User: The surface this nanobody covers is a patch of strands and neighbouring loops on molybdopterin oxidoreductase from the Terrabacteria group.

Target: MGEGTPVLLQTIVEFEGKGFFNPQMLDLRYVVPANRTTGMLYFRAGSTISSLVNVSILRNGQVLRYFPVAADSAIHVSLAIVEEHPAGTVLDVCVAGEGSGLLILDLGYLEV

Starting nanobody: EVQLVESGGGLVQAGGSLRLSCVASGITIEDEVMAWYRQPPGNERDWVATIINDLTFYADSVKGRFTVSRDNAKNTLYLQMNSLEPEDTATYYCWDLFDDIWGQGTLVTVSS

Modelled complex:
Amino acid sequence: MGEGTPVLLQTIVEFEGKGFFNPQMLDLRYVVPANRTTGMLYFRAGSTISSLVNVSILRNGQVLRYFPVAADSAIHVSLAIVEEHPAGTVLDVCVAGEGSGLLILDLGYLEV
Amino acid sequence: EVQLVESGGGLVQAGGSLRLSCVASGITIEDEVMAWYRQPPGNERDWVATIINDLTFYADSVKGRFTVSRDNAKNTLYLQMNSLEPEDTATYYCWDLFDDIWGQGTLVTVSS
């Protein structure tokens, strides 16, 4: 039985939307280390943007999940045990929306 | 139980100043993402300011006139409002973003 290693990624984004269909890549790339498997434990987001934003998790360049965040709202989604990502998997975060404001992101991963 | 209570609203003439307070109980606000919002009569709530640790962020309409701060010893969030204009008339709310707790609001009326 291997021990899990938590990996926590957090950022504050002064977001300027370019349109709901024009997603912007964030500097939150995570690559699953060699000889490891990683699961996403949770996703938290808070938004002061006055319109819907869509936060996307990309796996190897393809959309894995959407996390829509309503105007002036926060979400917290527990994802433990749902997804396992093998070594070398690249996970990215994109955001799309019309409005501007703050987006606070907090992502937790577990490497096993 | 977490509770936020705003105070300091009132009637003020254009060009005047007010300081709003938001007293928190049941939680320590030092590590929280805290925000001020306002709801003009008959309109939707608008974001005003956010404080994250020592960082402050403002809506364009209030930059240079409003200052958000907190006093951790008093567990209180403040909004200093200077150079008030009639369009600043609104009910002002404080928000603990990730706990999704709102205060009851305090009314600010700015007469011309």

How do they meet?

Expert: The binder's CDR2, CDR3 and framework lie across the target's hydrophobic Ile12, Leu102 and Ile104 and their more polar surroundings. Numbering is sequential along each chain, not by an antibody scheme. All structures and changes in binding described here are computed, not measured.

User: What happens with phenylalanine 57 to tryptophan plus phenylalanine 98 to leucine?

Expert: In CDR2, Phe57 touches target Ile12, Glu14 and Leu102; in CDR3, Phe98 covers target Arg44, Ala45, Gly46, Ala74 and Ile104. The mutant is predicted to bind worse. It has no reliable placement, and either mutation could be responsible.

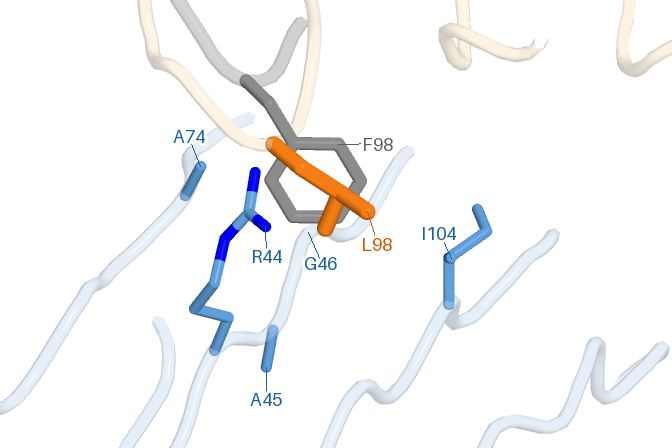
Phenylalanine 98 to leucine, old side chain gray and new orange, with target Arg44, Ala45, Gly46, Ala74 and Ile104 in blue. Throughout, dashed lines are the polar contacts of just the one model drawn; only those that persist from model to model count as bonds in the text.

User: And threonine 50 to alanine with phenylalanine 98 to serine?

Expert: Thr50, in CDR2, rests on target Leu102, while Phe98 spans the patch around target Ala45. This pair is also predicted to impair binding. Its pose is uncertain, though both mutations remove side-chain surface that may support packing.

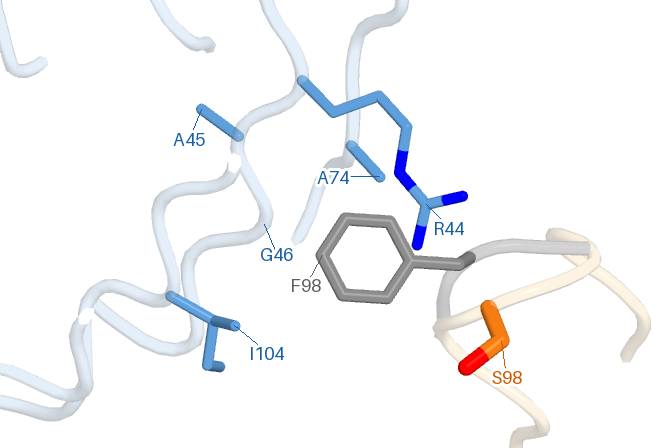
Phenylalanine 98 to serine, overlaid on the earlier pose beside target Arg44, Ala45 and Ile104.

User: What about tryptophan 95 to leucine alone?

Expert: Trp95, in CDR3, lies against target Asp72 and Ser73. The result is a predicted loss, so the starting design remains the running best. No dependable pose emerges; leucine may be unable to replace the broad, flat ring.

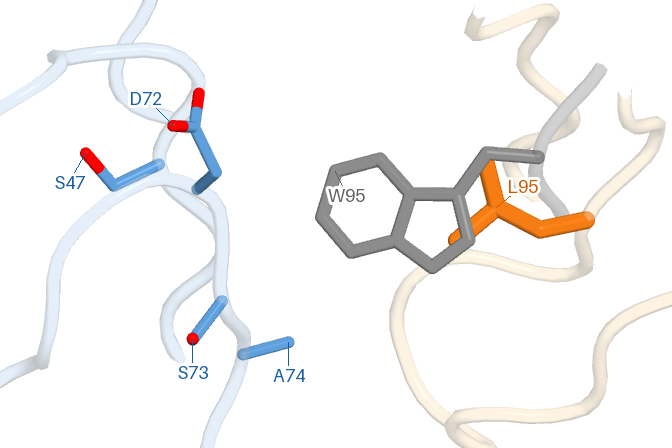
Tryptophan 95 to leucine, near target Asp72 and Ser73.

User: How about isoleucine 52 to tryptophan with leucine 97 to isoleucine?

Expert: Ile52, in CDR2, contacts target Ile12 and Ile104, and Leu97, in CDR3, contacts target Gly46. The modelled interface improves, and both mutations are kept. Trp52 lies along target Gln10, Thr11 and Ile12, while Ile97 only grazes target Gly46, Thr48, Ala74 and Ile104. Binder Val33 also now meets target Ile104. The larger ring's coverage of the strand may help, but the credit cannot be divided between the mutations.

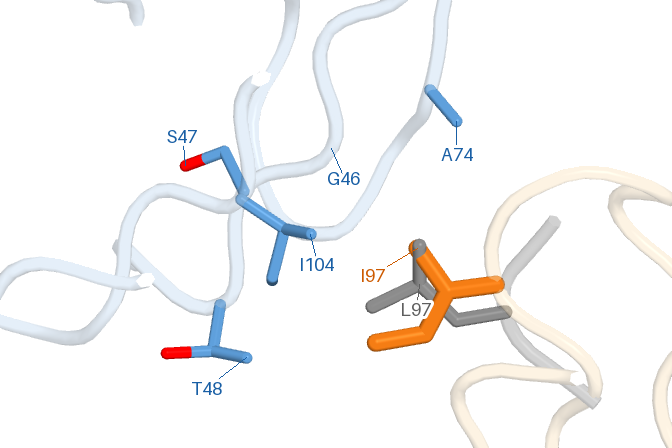
Leucine 97 to isoleucine, near target Gly46, Thr48, Ala74 and Ile104.

User: What comes of phenylalanine 57 to tyrosine with phenylalanine 98 to glutamine?

Expert: Phe57 now touches target Ile12 and Leu102, and Phe98 touches target Arg44, Ala45 and Ile104. The mutant is predicted to bind far worse than the running best and cannot be placed with confidence. Both mutations add polar groups at largely nonpolar contacts, where shedding water may be costly.

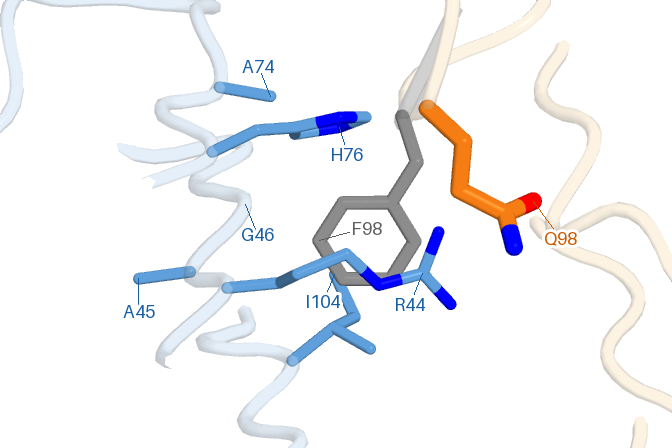
Phenylalanine 98 to glutamine, overlaid on the earlier pose near target Arg44, His76 and Ile104.

User: And tryptophan 95 to glutamine?

Expert: Trp95 still sits against target Asp72 and Ser73. The predicted loss is large, with no trustworthy pose. Although those partners are polar, a flexible amide apparently cannot stand in for the ring.

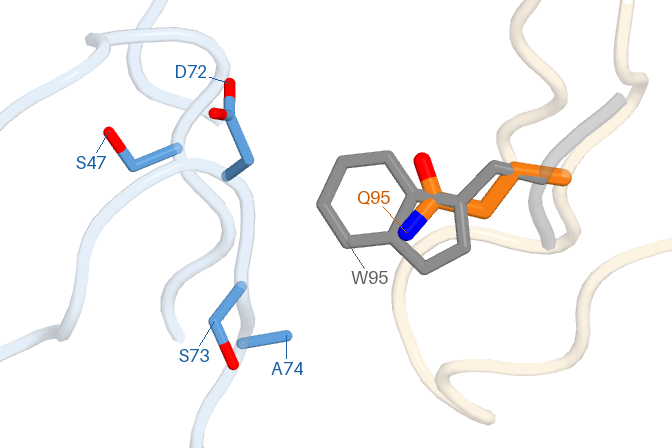
Tryptophan 95 to glutamine, with target Ser47, Asp72, Ser73 and Ala74.

User: What does aspartate 99 to glycine do?

Expert: Asp99, in CDR3, has no persistent contact with the target. Predicted binding is about the same, and aspartate stays. Glycine makes no lasting contact either, which probably explains the indifference.

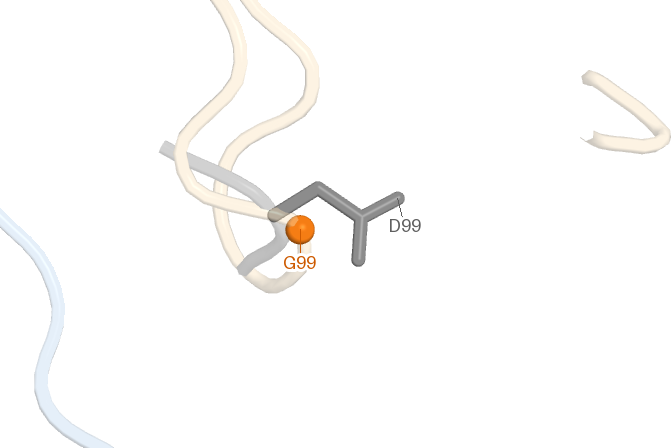
Aspartate 99 to glycine, with no target residue near enough to draw.

User: What about phenylalanine 57 to valine with phenylalanine 98 to aspartate?

Expert: The first ring covers target Ile12 and Leu102, the second target Arg44, Ala45 and Ile104. The modelled interface deteriorates sharply, leaving the pose unresolved. Aspartate could in principle pair with target Arg44, but any such attraction seems insufficient to offset losing both rings.

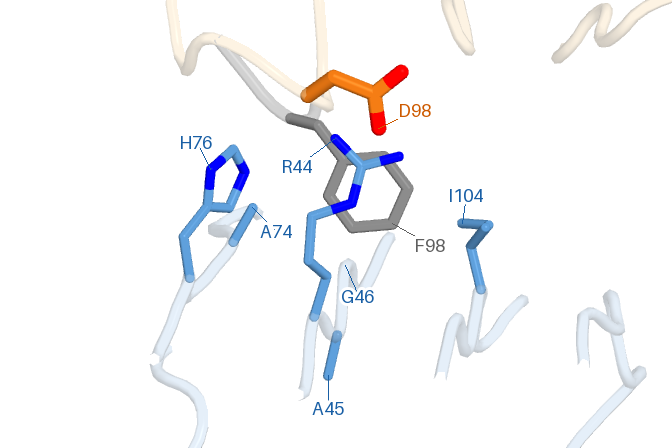
Phenylalanine 98 to aspartate, overlaid on the earlier pose near target Arg44, Ala45 and Ile104.

User: And threonine 50 to serine with phenylalanine 98 to glutamate?

Expert: Thr50 meets target Leu102, and Phe98 meets target Arg44, Ala45 and Ile104. This mutant is far inferior by the score, and its contacts cannot be assigned reliably. Burying a charge at 98, losing a methyl group at 50, or both could account for it.

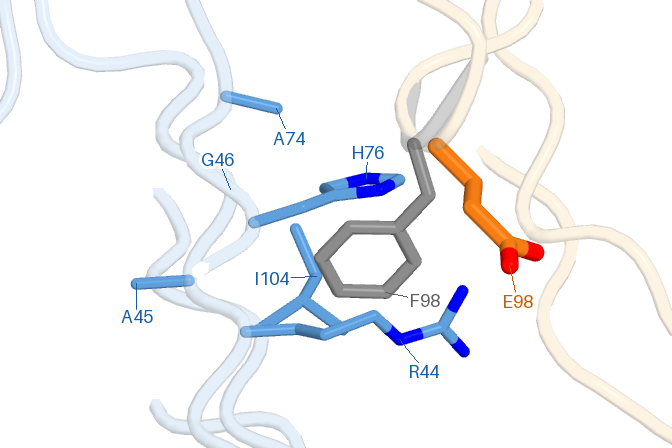
Phenylalanine 98 to glutamate, overlaid on the earlier pose near target Arg44, Ala74 and Ile104.

User: How does valine 33 to alanine fare?

Expert: Val33, in CDR1, leans on target Ile104. The mutation is predicted to improve binding and joins the running best. Ala33 only brushes that residue, but binder Trp52 gains contact with target Ile104 and Leu105. Trimming a neighbour plausibly lets the large ring settle closer.

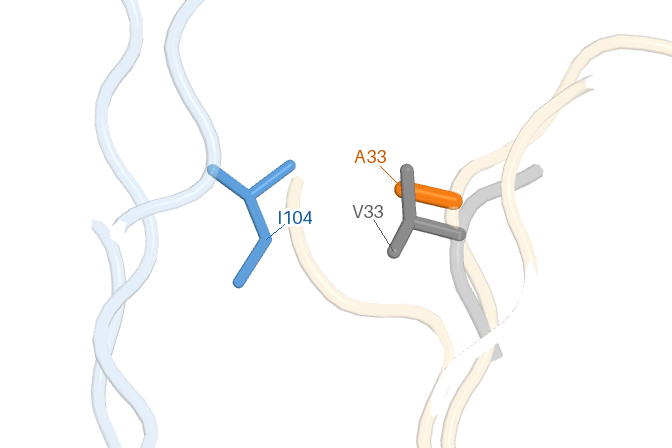
Valine 33 to alanine, beside target Ile104.

User: What about tryptophan 52 to phenylalanine?

Expert: Trp52 now bridges target Gln10, Thr11 and Ile12 on one strand and Ile104, Leu105 and Asp106 on another. The mutant is predicted to bind worse, so tryptophan stays. Phe52 retains only target Gln10, Ile12 and Ile104, although binder Ile97 picks up target Gly46. The smaller ring seems to cover the strands less fully.

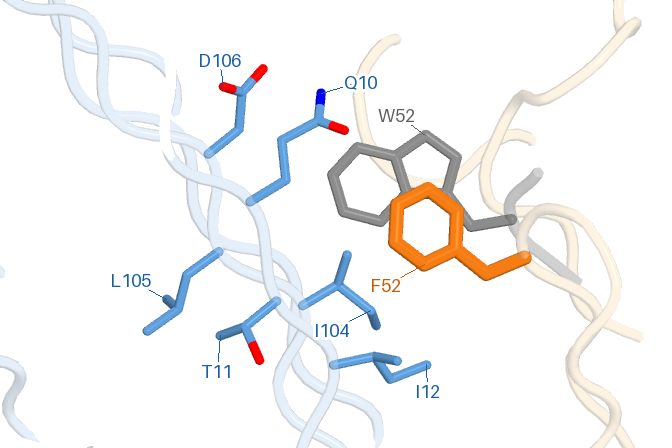
Tryptophan 52 to phenylalanine, with target Gln10 through Ile12 and Ile104 through Asp106.

User: And tryptophan 95 to histidine?

Expert: Trp95 continues to contact target Asp72 and Ser73. Histidine brings a large predicted loss and no settled pose. Taken with leucine and glutamine, this suggests that hydrophobicity, polarity or aromaticity alone is insufficient, and that tryptophan's size and shape matter.

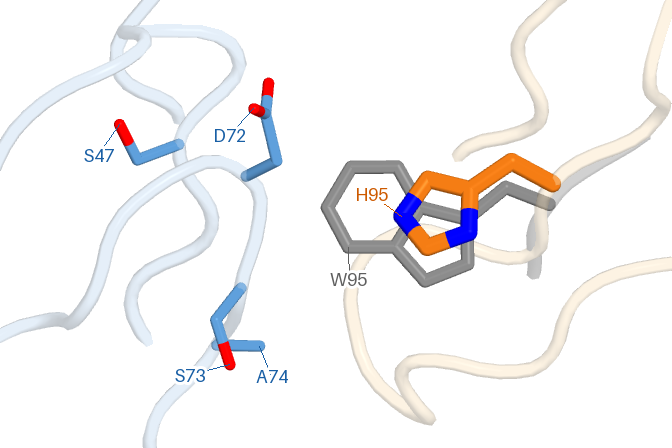
Tryptophan 95 to histidine, near target Asp72 and Ser73.

User: What happens with threonine 50 to valine?

Expert: Thr50 rests against target Leu102. The mutation yields a predicted gain and is carried forward. Val50 keeps that contact, and binder Leu55 gains one with target Thr11. Exchanging a hydroxyl for a methyl preserves the branched shape and probably suits the nonpolar leucine better.

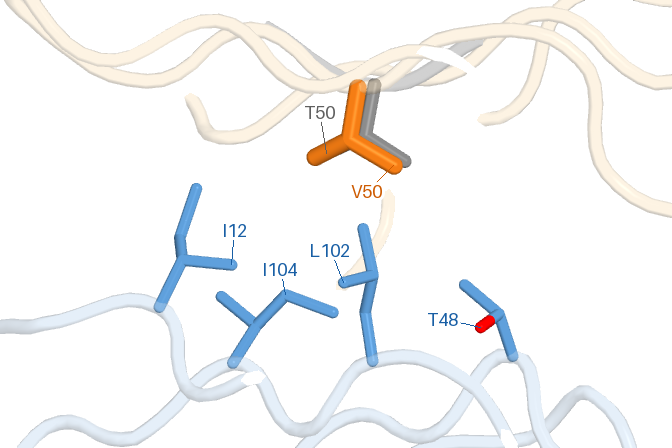
Threonine 50 to valine, among target Ile12, Thr48, Leu102 and Ile104.

User: How about phenylalanine 98 to tyrosine?

Expert: Phe98 now contacts target Arg44, Ala45, Ile104 and Asp106. Predicted binding is essentially unchanged, so phenylalanine remains. Tyr98 keeps those contacts and adds hydrogen bonds to the backbone of target Ile104 and Leu105. These may merely repay the cost of taking the hydroxyl out of water.

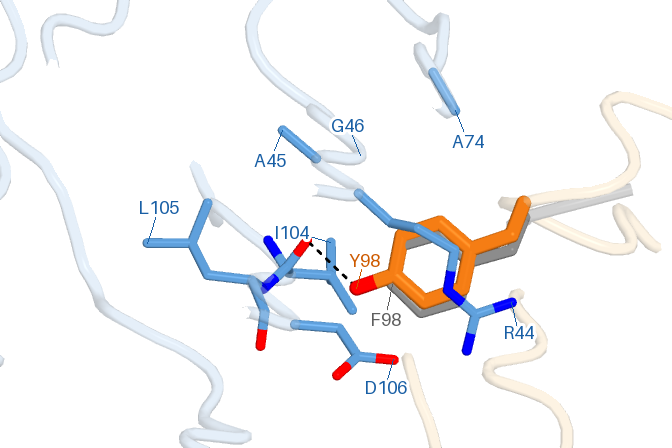
Phenylalanine 98 to tyrosine, with target Arg44, Ala45, Ile104, Leu105 and Asp106.

User: And isoleucine 97 to valine?

Expert: Ile97 sits against target Ile104. The mutant is about level by the score and is not adopted. Val97 holds the same contact, and binder Val50 also reaches target Ile104, so the extra carbon appears dispensable.

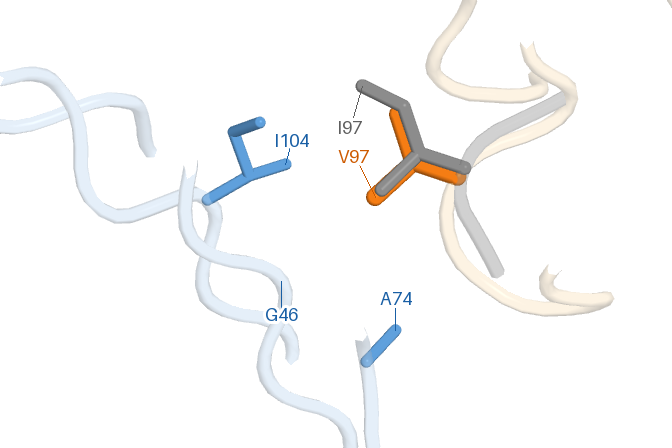
Isoleucine 97 to valine, near target Gly46, Ala74 and Ile104.

User: What does leucine 55 to histidine do?

Expert: Leu55, in CDR2, touches target Thr11 and Ile12. Predicted binding holds roughly steady, and leucine stays. His55 has no consistent target contact, suggesting that this packing contributes little.

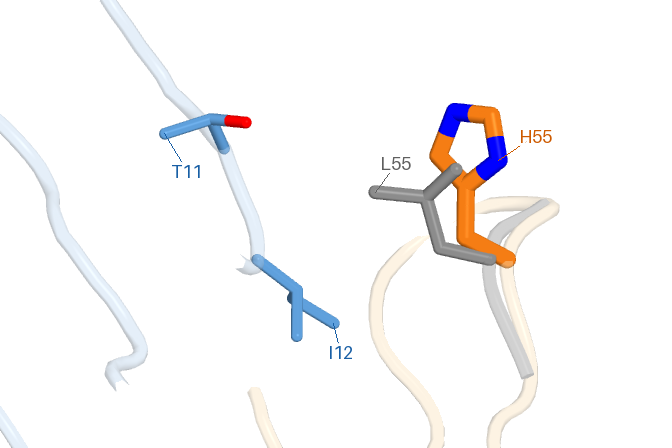
Leucine 55 to histidine, beside target Thr11 and Ile12.

User: Which design is best overall?

Expert: It combines valine 33 to alanine, threonine 50 to valine, isoleucine 52 to tryptophan and leucine 97 to isoleucine. It is predicted to bind far better than the start, with a confidently modelled interface.

Final nanobody: EVQLVESGGGLVQAGGSLRLSCVASGITIEDEAMAWYRQPPGNERDWVAVIWNDLTFYADSVKGRFTVSRDNAKNTLYLQMNSLEPEDTATYYCWDIFDDIWGQGTLVTVSS

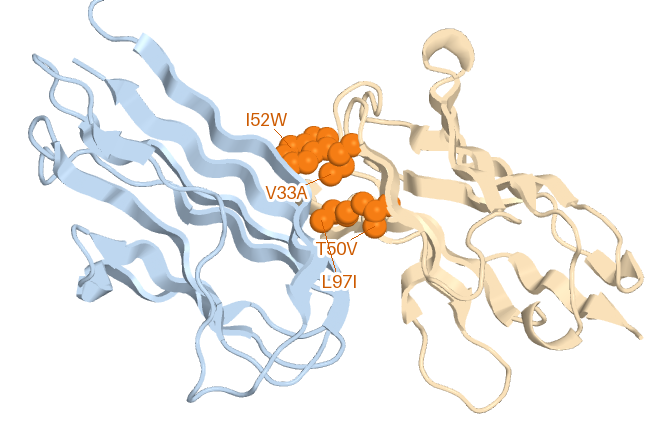
The final complex, target pale blue and binder pale orange, with side chains that differ from the start as orange spheres.

User: What does this target want from a binder?

Expert: The predictions favor broad aromatic side chains: Trp52 across the strands bearing target Ile12 and Ile104, and Trp95 against target Asp72 and Ser73. Phenylalanine or tyrosine suits binder position 98, and Phe57 covers target Ile12, Glu14 and Leu102, though the losses at those positions all come from paired mutations.

Around these rings, the predictions favor a small alanine at 33 and a nonpolar valine at 50. Framework Tyr37 hydrogen-bonds to target Asp72, and framework Trp47 rests on target Thr48 and Leu102, but neither is varied. Binder positions 55, 97 and 99 tolerate the single mutations tried. The changes to avoid are smaller side chains at 52 or 95 and, probably, nonaromatic ones at 98, especially polar or acidic ones.